Q: The target is a STAS domain-containing protein from Pseudomonas, with this sequence: MAALYLVGVQVTLPPSILTEEFPVKLSAFNELTREIRGAGIEIKHLVFLDNKIFIDQSSVELFTRRFGHELRRMRSSSRGRFTCHTATVRGVDVAWYSLVKEQDHE

The starting minibinder is: SREARERRTVRLVLAVVAEVEIQEVLDYFAWMLKKTFSRRTVRAIVRRLRRAEPRLSPRAARNLRELIARLQ

Modelled complex:
Amino acid sequence: MAALYLVGVQVTLPPSILTEEFPVKLSAFNELTREIRGAGIEIKHLVFLDNKIFIDQSSVELFTRRFGHELRRMRSSSRGRFTCHTATVRGVDVAWYSLVKEQDHE
Amino acid sequence: SREARERRTVRLVLAVVAEVEIQEVLDYFAWMLKKTFSRRTVRAIVRRLRRAEPRLSPRAARNLRELIARLQ
């Protein structure tokens, strides 16, 4: 929560808990979390209610190598000195931050 | 009916506490219950949840106690 606040991300209202879908979504989120941890990828924050898993930037290469073929909807946005990168895996958003700029060539 | 909705809600709560691994989920769940139901109805739901606690796994029971604490 505090980390999301600091980067200016608006917290959307979560889905209703009064549907049968909620426990199913929670189970799927937990399973992906376990797979990500099992792959040695460092998780910074778990924000189930925003459907997000934030990973450490140092783990991005490993994340891409392990999950690259099932990534969907790669996107990024800049916020101040940081860029937030997001990719969707099995309906869950996996995100990380990087400092803006000083690109590699290409 | 109210009682049917309460029983359905209890089933959903029990399914959720079996899966919780992040305290944020319990915070949200408590908030949504308090937003959706009256205090009287929340108390009725809590009474039903307490009767179910002895049959839960240790983890689910801990999560349930944490949830109930947020509802008090």
């Amino acid at each position: 929560m505090a980390a999301l606040y600091l980067v200016g991300v608006q917290v959307t209202l979560p889905p209703s808990i009064l549907t049968e879908e909620f426990p199913v979504k929670l189970s799927a989120f937990n399973e992906l979390t376990r797979e990500i941890r099992g792959a040695g990828i460092e998780i910074k924050h778990l924000v189930f209610l925003d459907n997000k898993i934030f990973i450490d930037q140092s783990s991005v290469e490993l994340f891409t190598r392990r999950f690259g073929h099932e990534l969907r909807r790669m996107r990024s946005s800049s916020r101040g000195r940081f860029t937030c990168h997001t990719a969707t895996v099995r309906g869950v958003d996996v995100a990380w931050y990087s400092l803006v700029k000083e690109q590699d060539h290409e | 009916s109210r009682e049917a909705r309460e029983r359905r809600t209890v089933r959903l709560v029990l399914a959720v506490v079996a899966e919780v691994e992040i305290q944020e989920v319990l915070d949200y769940f408590a908030w949504m219950l308090k937003k959706t139901f009256s205090r009287r109805t929340v108390r009725a739901i809590v009474r039903r949840l307490r009767r179910a606690e002895p049959r839960l796994s240790p983890r689910a029971a801990r999560n349930l106690r944490e949830l109930i604490a947020r509802l008090q």

A: All structures and effects on binding here are computed estimates, untested by experiment.

Q: How does the binder fare with Y to F at position 28 and M to Q at position 32?

A: The pair is predicted to be neutral, so the start remains the incumbent. In helix 2, Y28 lies against target P14, I17, F22 and L49, whereas F28 keeps only L49. Q32 retains target I17 and adds L18, which may offset that loss.

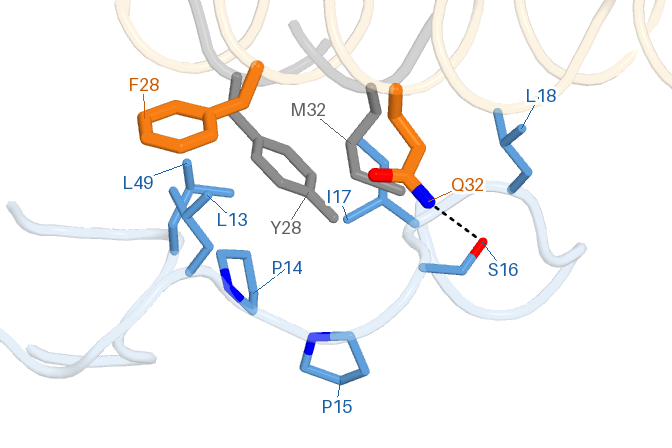
Substitutions Y28F and M32Q near target I17, L18 and L49, with old side chains gray, new ones orange and target residues blue. In every panel, a dashed line is a polar contact in that particular model; the discussion ignores those that don't recur across predictions.

Q: What about L to T at position 12 with M to L at position 32?

A: This mutant ranks lower. L12 in helix 1 normally rests on target L18, T19 and E20, and M32 on target I17. The mutant cannot be placed reliably, and neither substitution can be blamed alone.

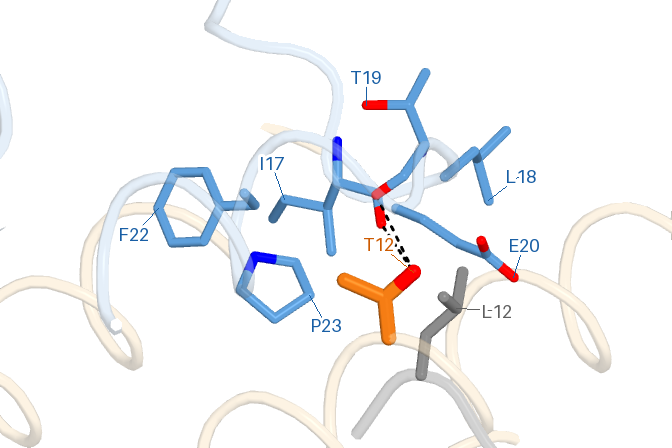
L12T beside target L18, T19 and E20.

Q: And V to F at position 25 with T to I at position 36?

A: Together they are predicted to be damaging. In helix 2, V25 nestles among target F22, L26 and F48, while T36 meets target L18. Phenylalanine may be too bulky, though the mutant's binding geometry is uncertain.

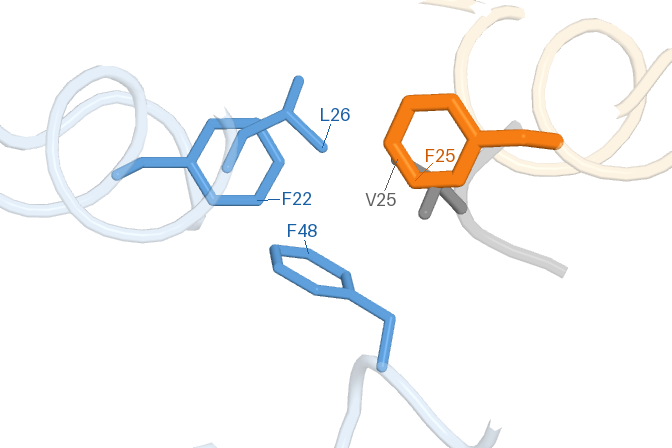
V25F among target F22, L26 and F48.

Q: What does V to W at position 25 do alone?

A: It is inferior by the score. No dependable complex emerges, but this single substitution suggests that valine's hydrophobic niche has little room for an aromatic ring.

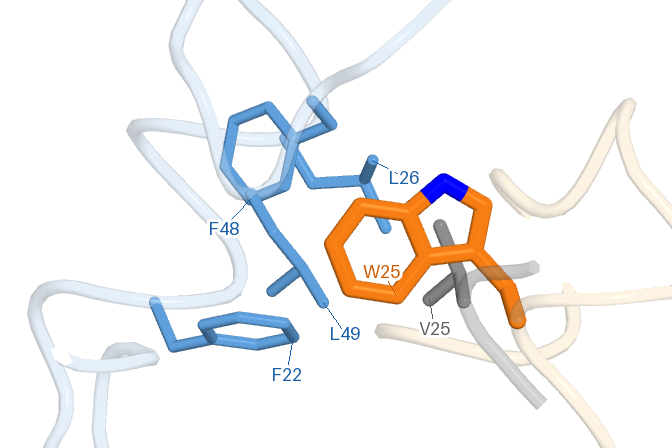
V25W with target F22, L26, F48 and L49.

Q: How about Y to H at position 28?

A: It is predicted to be tolerated, leaving the incumbent in place. Of tyrosine's partners, histidine keeps only target L49; the contacts do not explain why this costs so little.

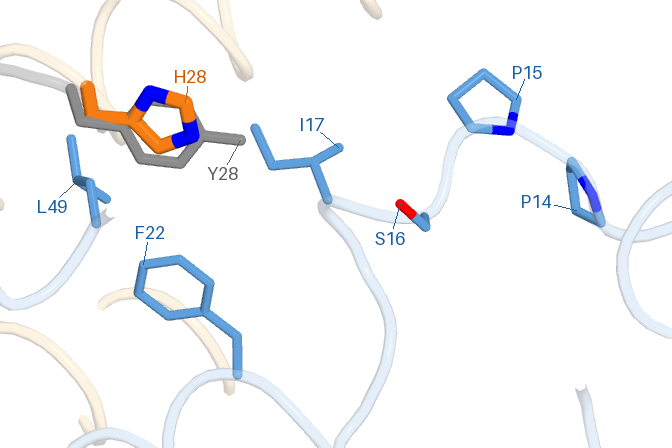
Y28H near target P14, I17, F22 and L49.

Q: And M to Q at position 32 by itself?

A: It ranks about level and is not kept. Both side chains lean on target I17, so glutamine's methylene groups can probably stand in for methionine.

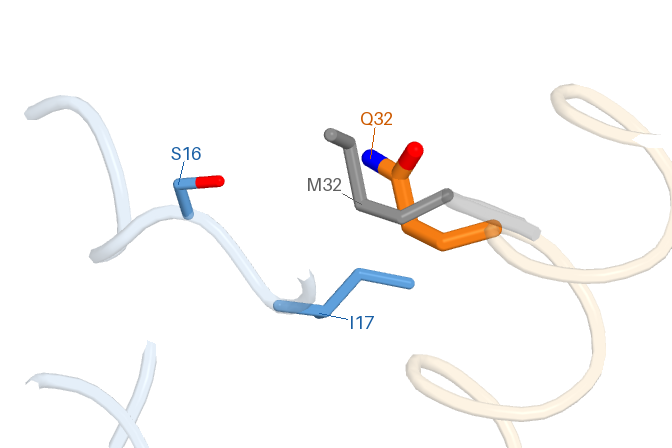
M32Q beside target S16 and I17.

Q: What happens with E to H at position 21?

A: The substitution is predicted to be deleterious. From the binder's loop, E21 touches target N30 and forms a salt bridge with R34. Losing the negative charge is a plausible cause, although the mutant has no trustworthy placement.

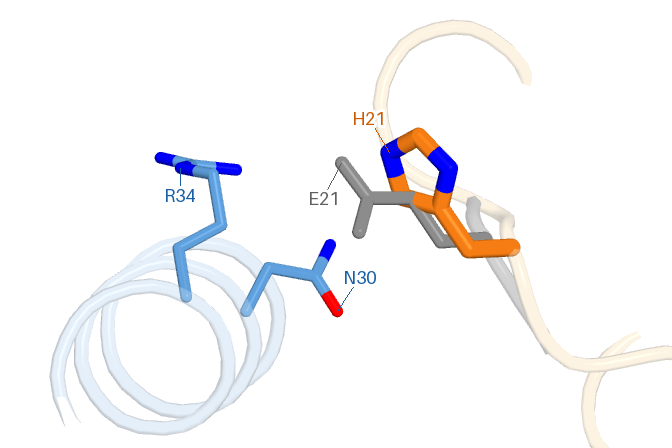
E21H with target N30 and R34.

Q: What about F to A at position 29?

A: It ranks far higher and becomes the incumbent. The binder's F29, in helix 2, contacts target I17 and F22; alanine keeps just I17. Meanwhile, binder E24 gains a hydrogen bond to the backbone of target F48, and binder M32 reaches target S16. Removing the ring may let the helix settle more snugly.

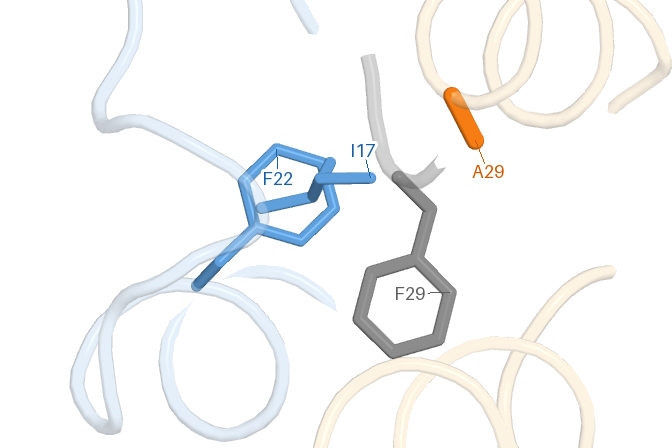
F29A next to target I17 and F22.

Q: How does it respond to E to I at position 24 with Y to L at position 28?

A: The pair is predicted to be severely damaging. In the incumbent, E24 and Y28 both touch target L49 and hydrogen-bond to the target backbone, at F48 and P15 respectively. Neither new side chain can form such bonds, which may explain why no convincing bound arrangement appears.

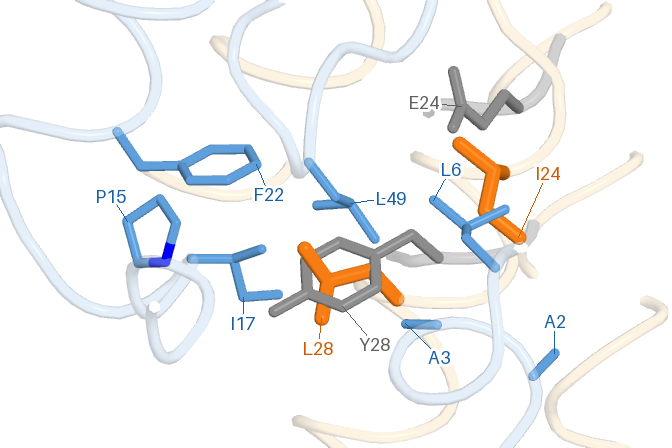
E24I and Y28L with target P15, I17, F22 and L49.

Q: And E to L at position 21?

A: This mutant is inferior by the score. Leucine still touches target N30 but loses the salt bridge to R34. Binder E24 gains contacts with target V47 and L49, apparently too little compensation for the missing charge.

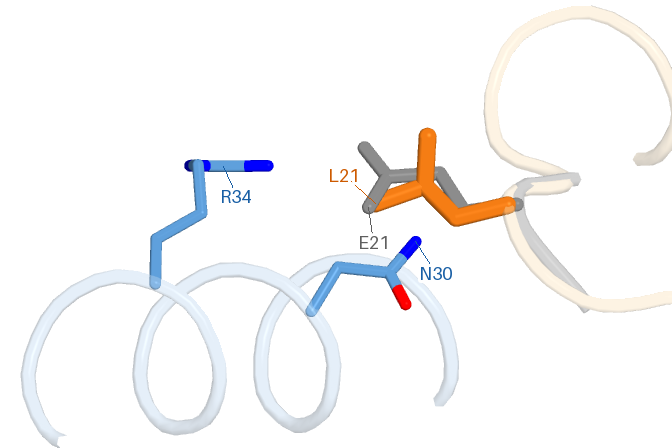
E21L beside target N30 and R34.

Q: What of A to V at position 29 with T to S at position 36?

A: It ranks far lower. V29 still meets target I17, while S36 only grazes L18, threonine's partner on the target. Branched valine may crowd the interface or strain the helix, and serine lacks a methyl group for packing; either could contribute.

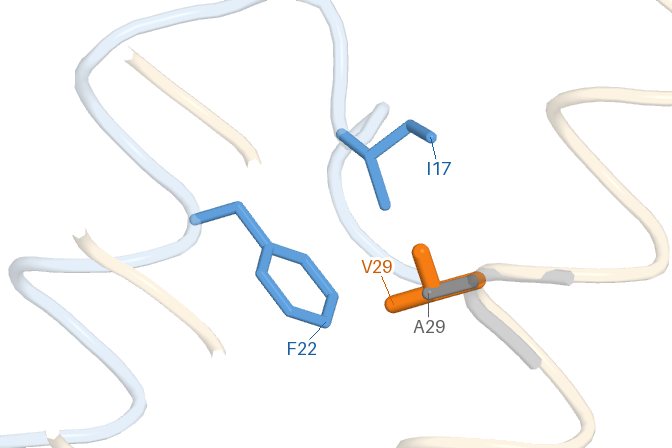
A29V near target I17 and F22.

Q: How about Y to W at position 28 with F to N at position 37?

A: The combination is predicted to be deleterious. Tryptophan preserves the hydrogen bond to target P15 but loses I17. In the loop after helix 2, N37 gives up phenylalanine's contact with target L18, though binder M32 now reaches it. Poorer hydrophobic coverage may be responsible.

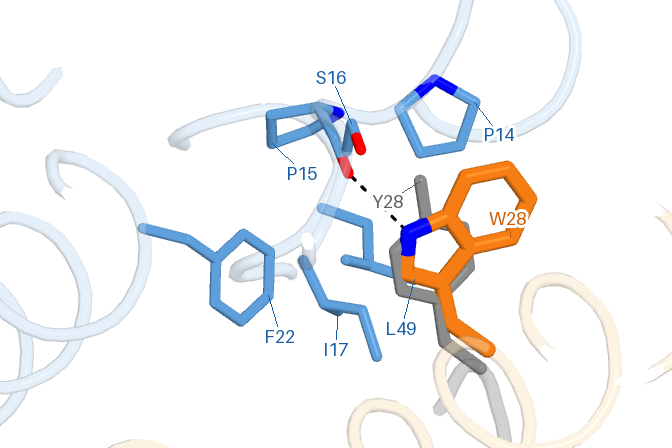
Y28W among target P14, P15, I17, F22 and L49.

Q: And I to Q at position 22 with K to R at position 35?

A: This mutant is superior by the score, and both substitutions are carried forward. Loop residue 22 trades packing against target F29 and L46 for a hydrogen bond to N30, and binder E24 picks up target V47. Position 35 has no lasting target contact either way, so glutamine seems the likelier contributor, though it is not isolated.

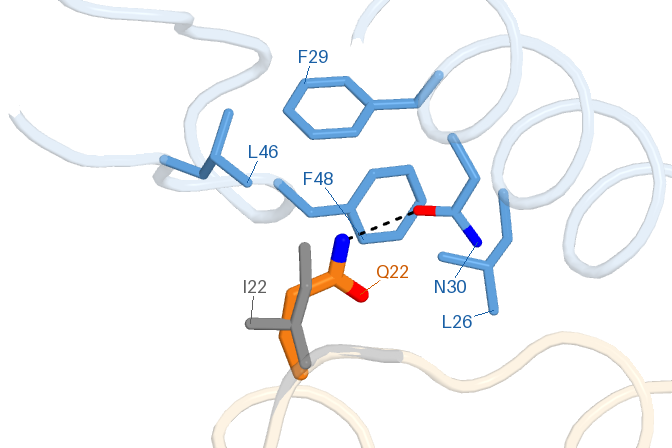
I22Q near target F29, N30 and L46.

Q: What about R to M at position 8 with Y to R at position 28?

A: It ranks below the new incumbent. In helix 1, M8 loses arginine's hydrogen bond to the backbone of target L18. R28 keeps only target L49, dropping P14, I17, F22 and the bond to P15. A charged side chain probably suits that nonpolar patch poorly, but either loss could matter.

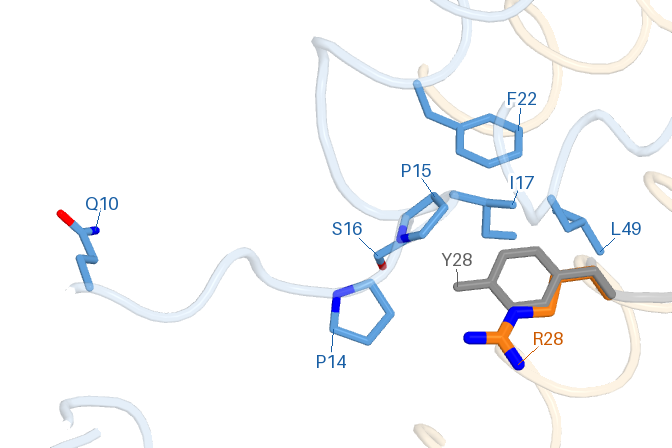
Y28R with target P14, P15, I17, F22 and L49.

Q: And Q to T at position 22?

A: That is predicted to be damaging. The hydrogen bond to target N30 disappears, as does the one from binder E19 to target S27. Threonine is polar but presumably too short to reach.

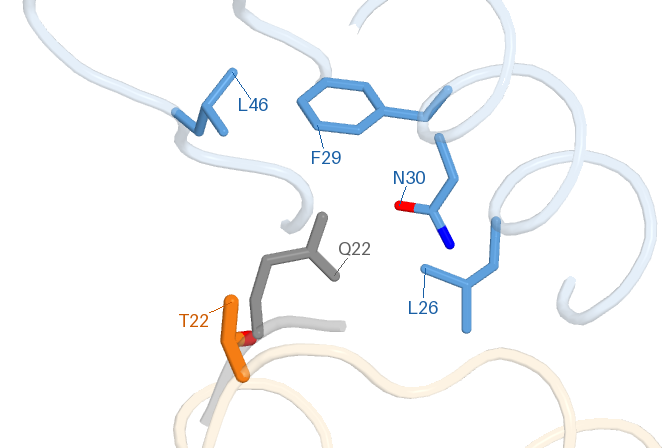
Q22T near target L26, F29, N30 and L46.

Q: What follows from L to T at position 12 with R to K at position 50?

A: The mutant ranks lower. T12 keeps target L18 but loses E20, and binder R8 and R11 lose their hydrogen bond and salt bridge to those same residues. Position 50, in helix 3, makes no consistent target contact before or after, so suspicion falls on threonine.

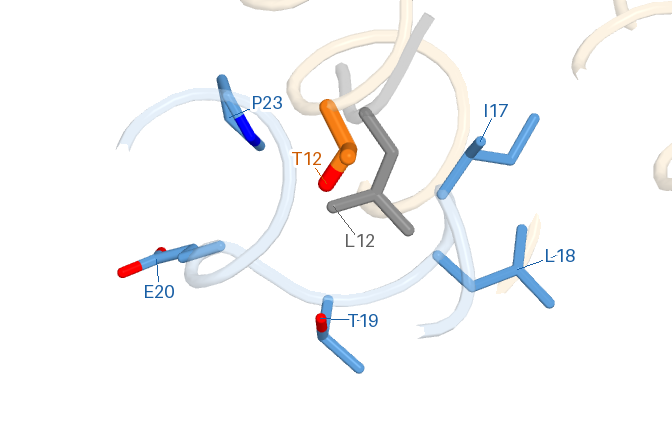
L12T alongside target L18 and E20.

Q: How about R to Q at position 11 with V to I at position 20?

A: The pair is predicted to be neutral, and the incumbent stays. Binder R11's salt bridge to target E20 goes, along with binder R8's bond to target L18, suggesting that both are dispensable. Either residue at loop position 20 merely brushes target L26.

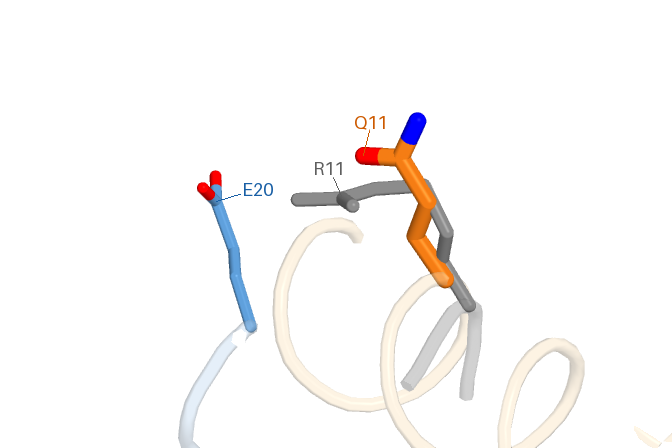
R11Q beside target E20.

Q: And R to E at position 11 with E to M at position 19?

A: It is inferior by the score. E11 forfeits the salt bridge and may repel target E20. In helix 1, M19 keeps the packing against target L26 and S27 and the backbone bond to N30, and adds P23, but loses the hydrogen bond to S27. The two effects cannot be separated.

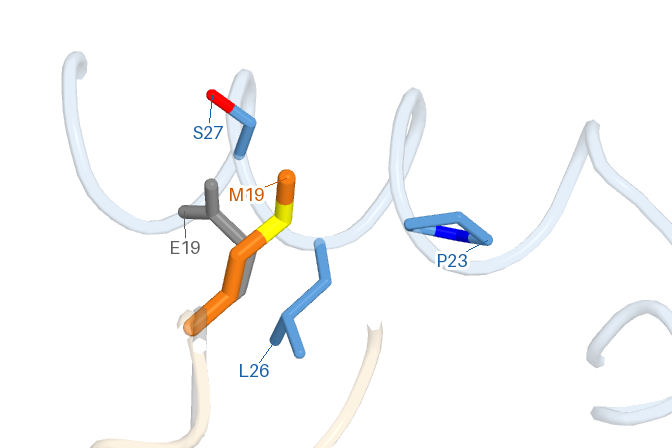
E19M with target P23, L26 and S27.

Q: Which design ranks highest overall?

A: The one with F to A at position 29, I to Q at position 22 and K to R at position 35. It ranks far above the start, with a confidently modelled interface: SREARERRTVRLVLAVVAEVEQQEVLDYAAWMLKRTFSRRTVRAIVRRLRRAEPRLSPRAARNLRELIARLQ

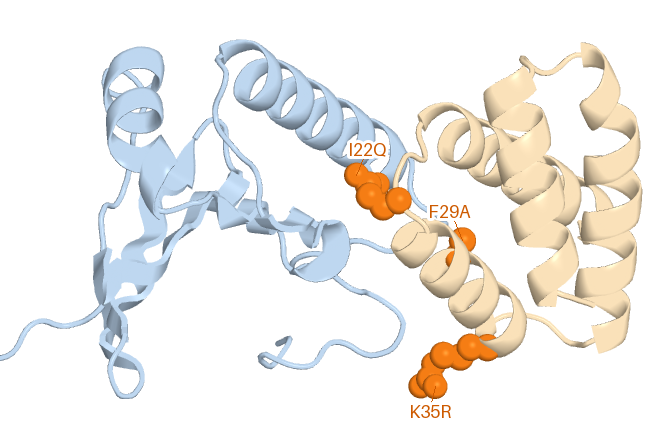
The final complex, with the target pale blue, the binder pale orange and side chains that differ from the start as orange spheres.

Q: What does this target want from a binder?

A: The predictions favor hydrophobic cover for target I17, L18, F22, P23 and L26, supplied by binder L12, A15, V16, V25, Y28, L33, T36 and F37. Size appears crucial, with alanine preferred at 29 and compact valine at 25, while position 32 accepts methionine or glutamine in the starting design. That design also tolerates other rings at 28, but once A29 is present, every mutant replacing tyrosine ranks lower, always alongside another substitution.

Around this core, they favor an acidic residue at 21 facing target R34, glutamine at 22 reaching target N30 and, less certainly, hydrogen-bonding glutamates at 19 and 24. They argue against aromatics at 25, bulk at 29, losing the charge at 21, and threonine at 22 or, probably, at 12.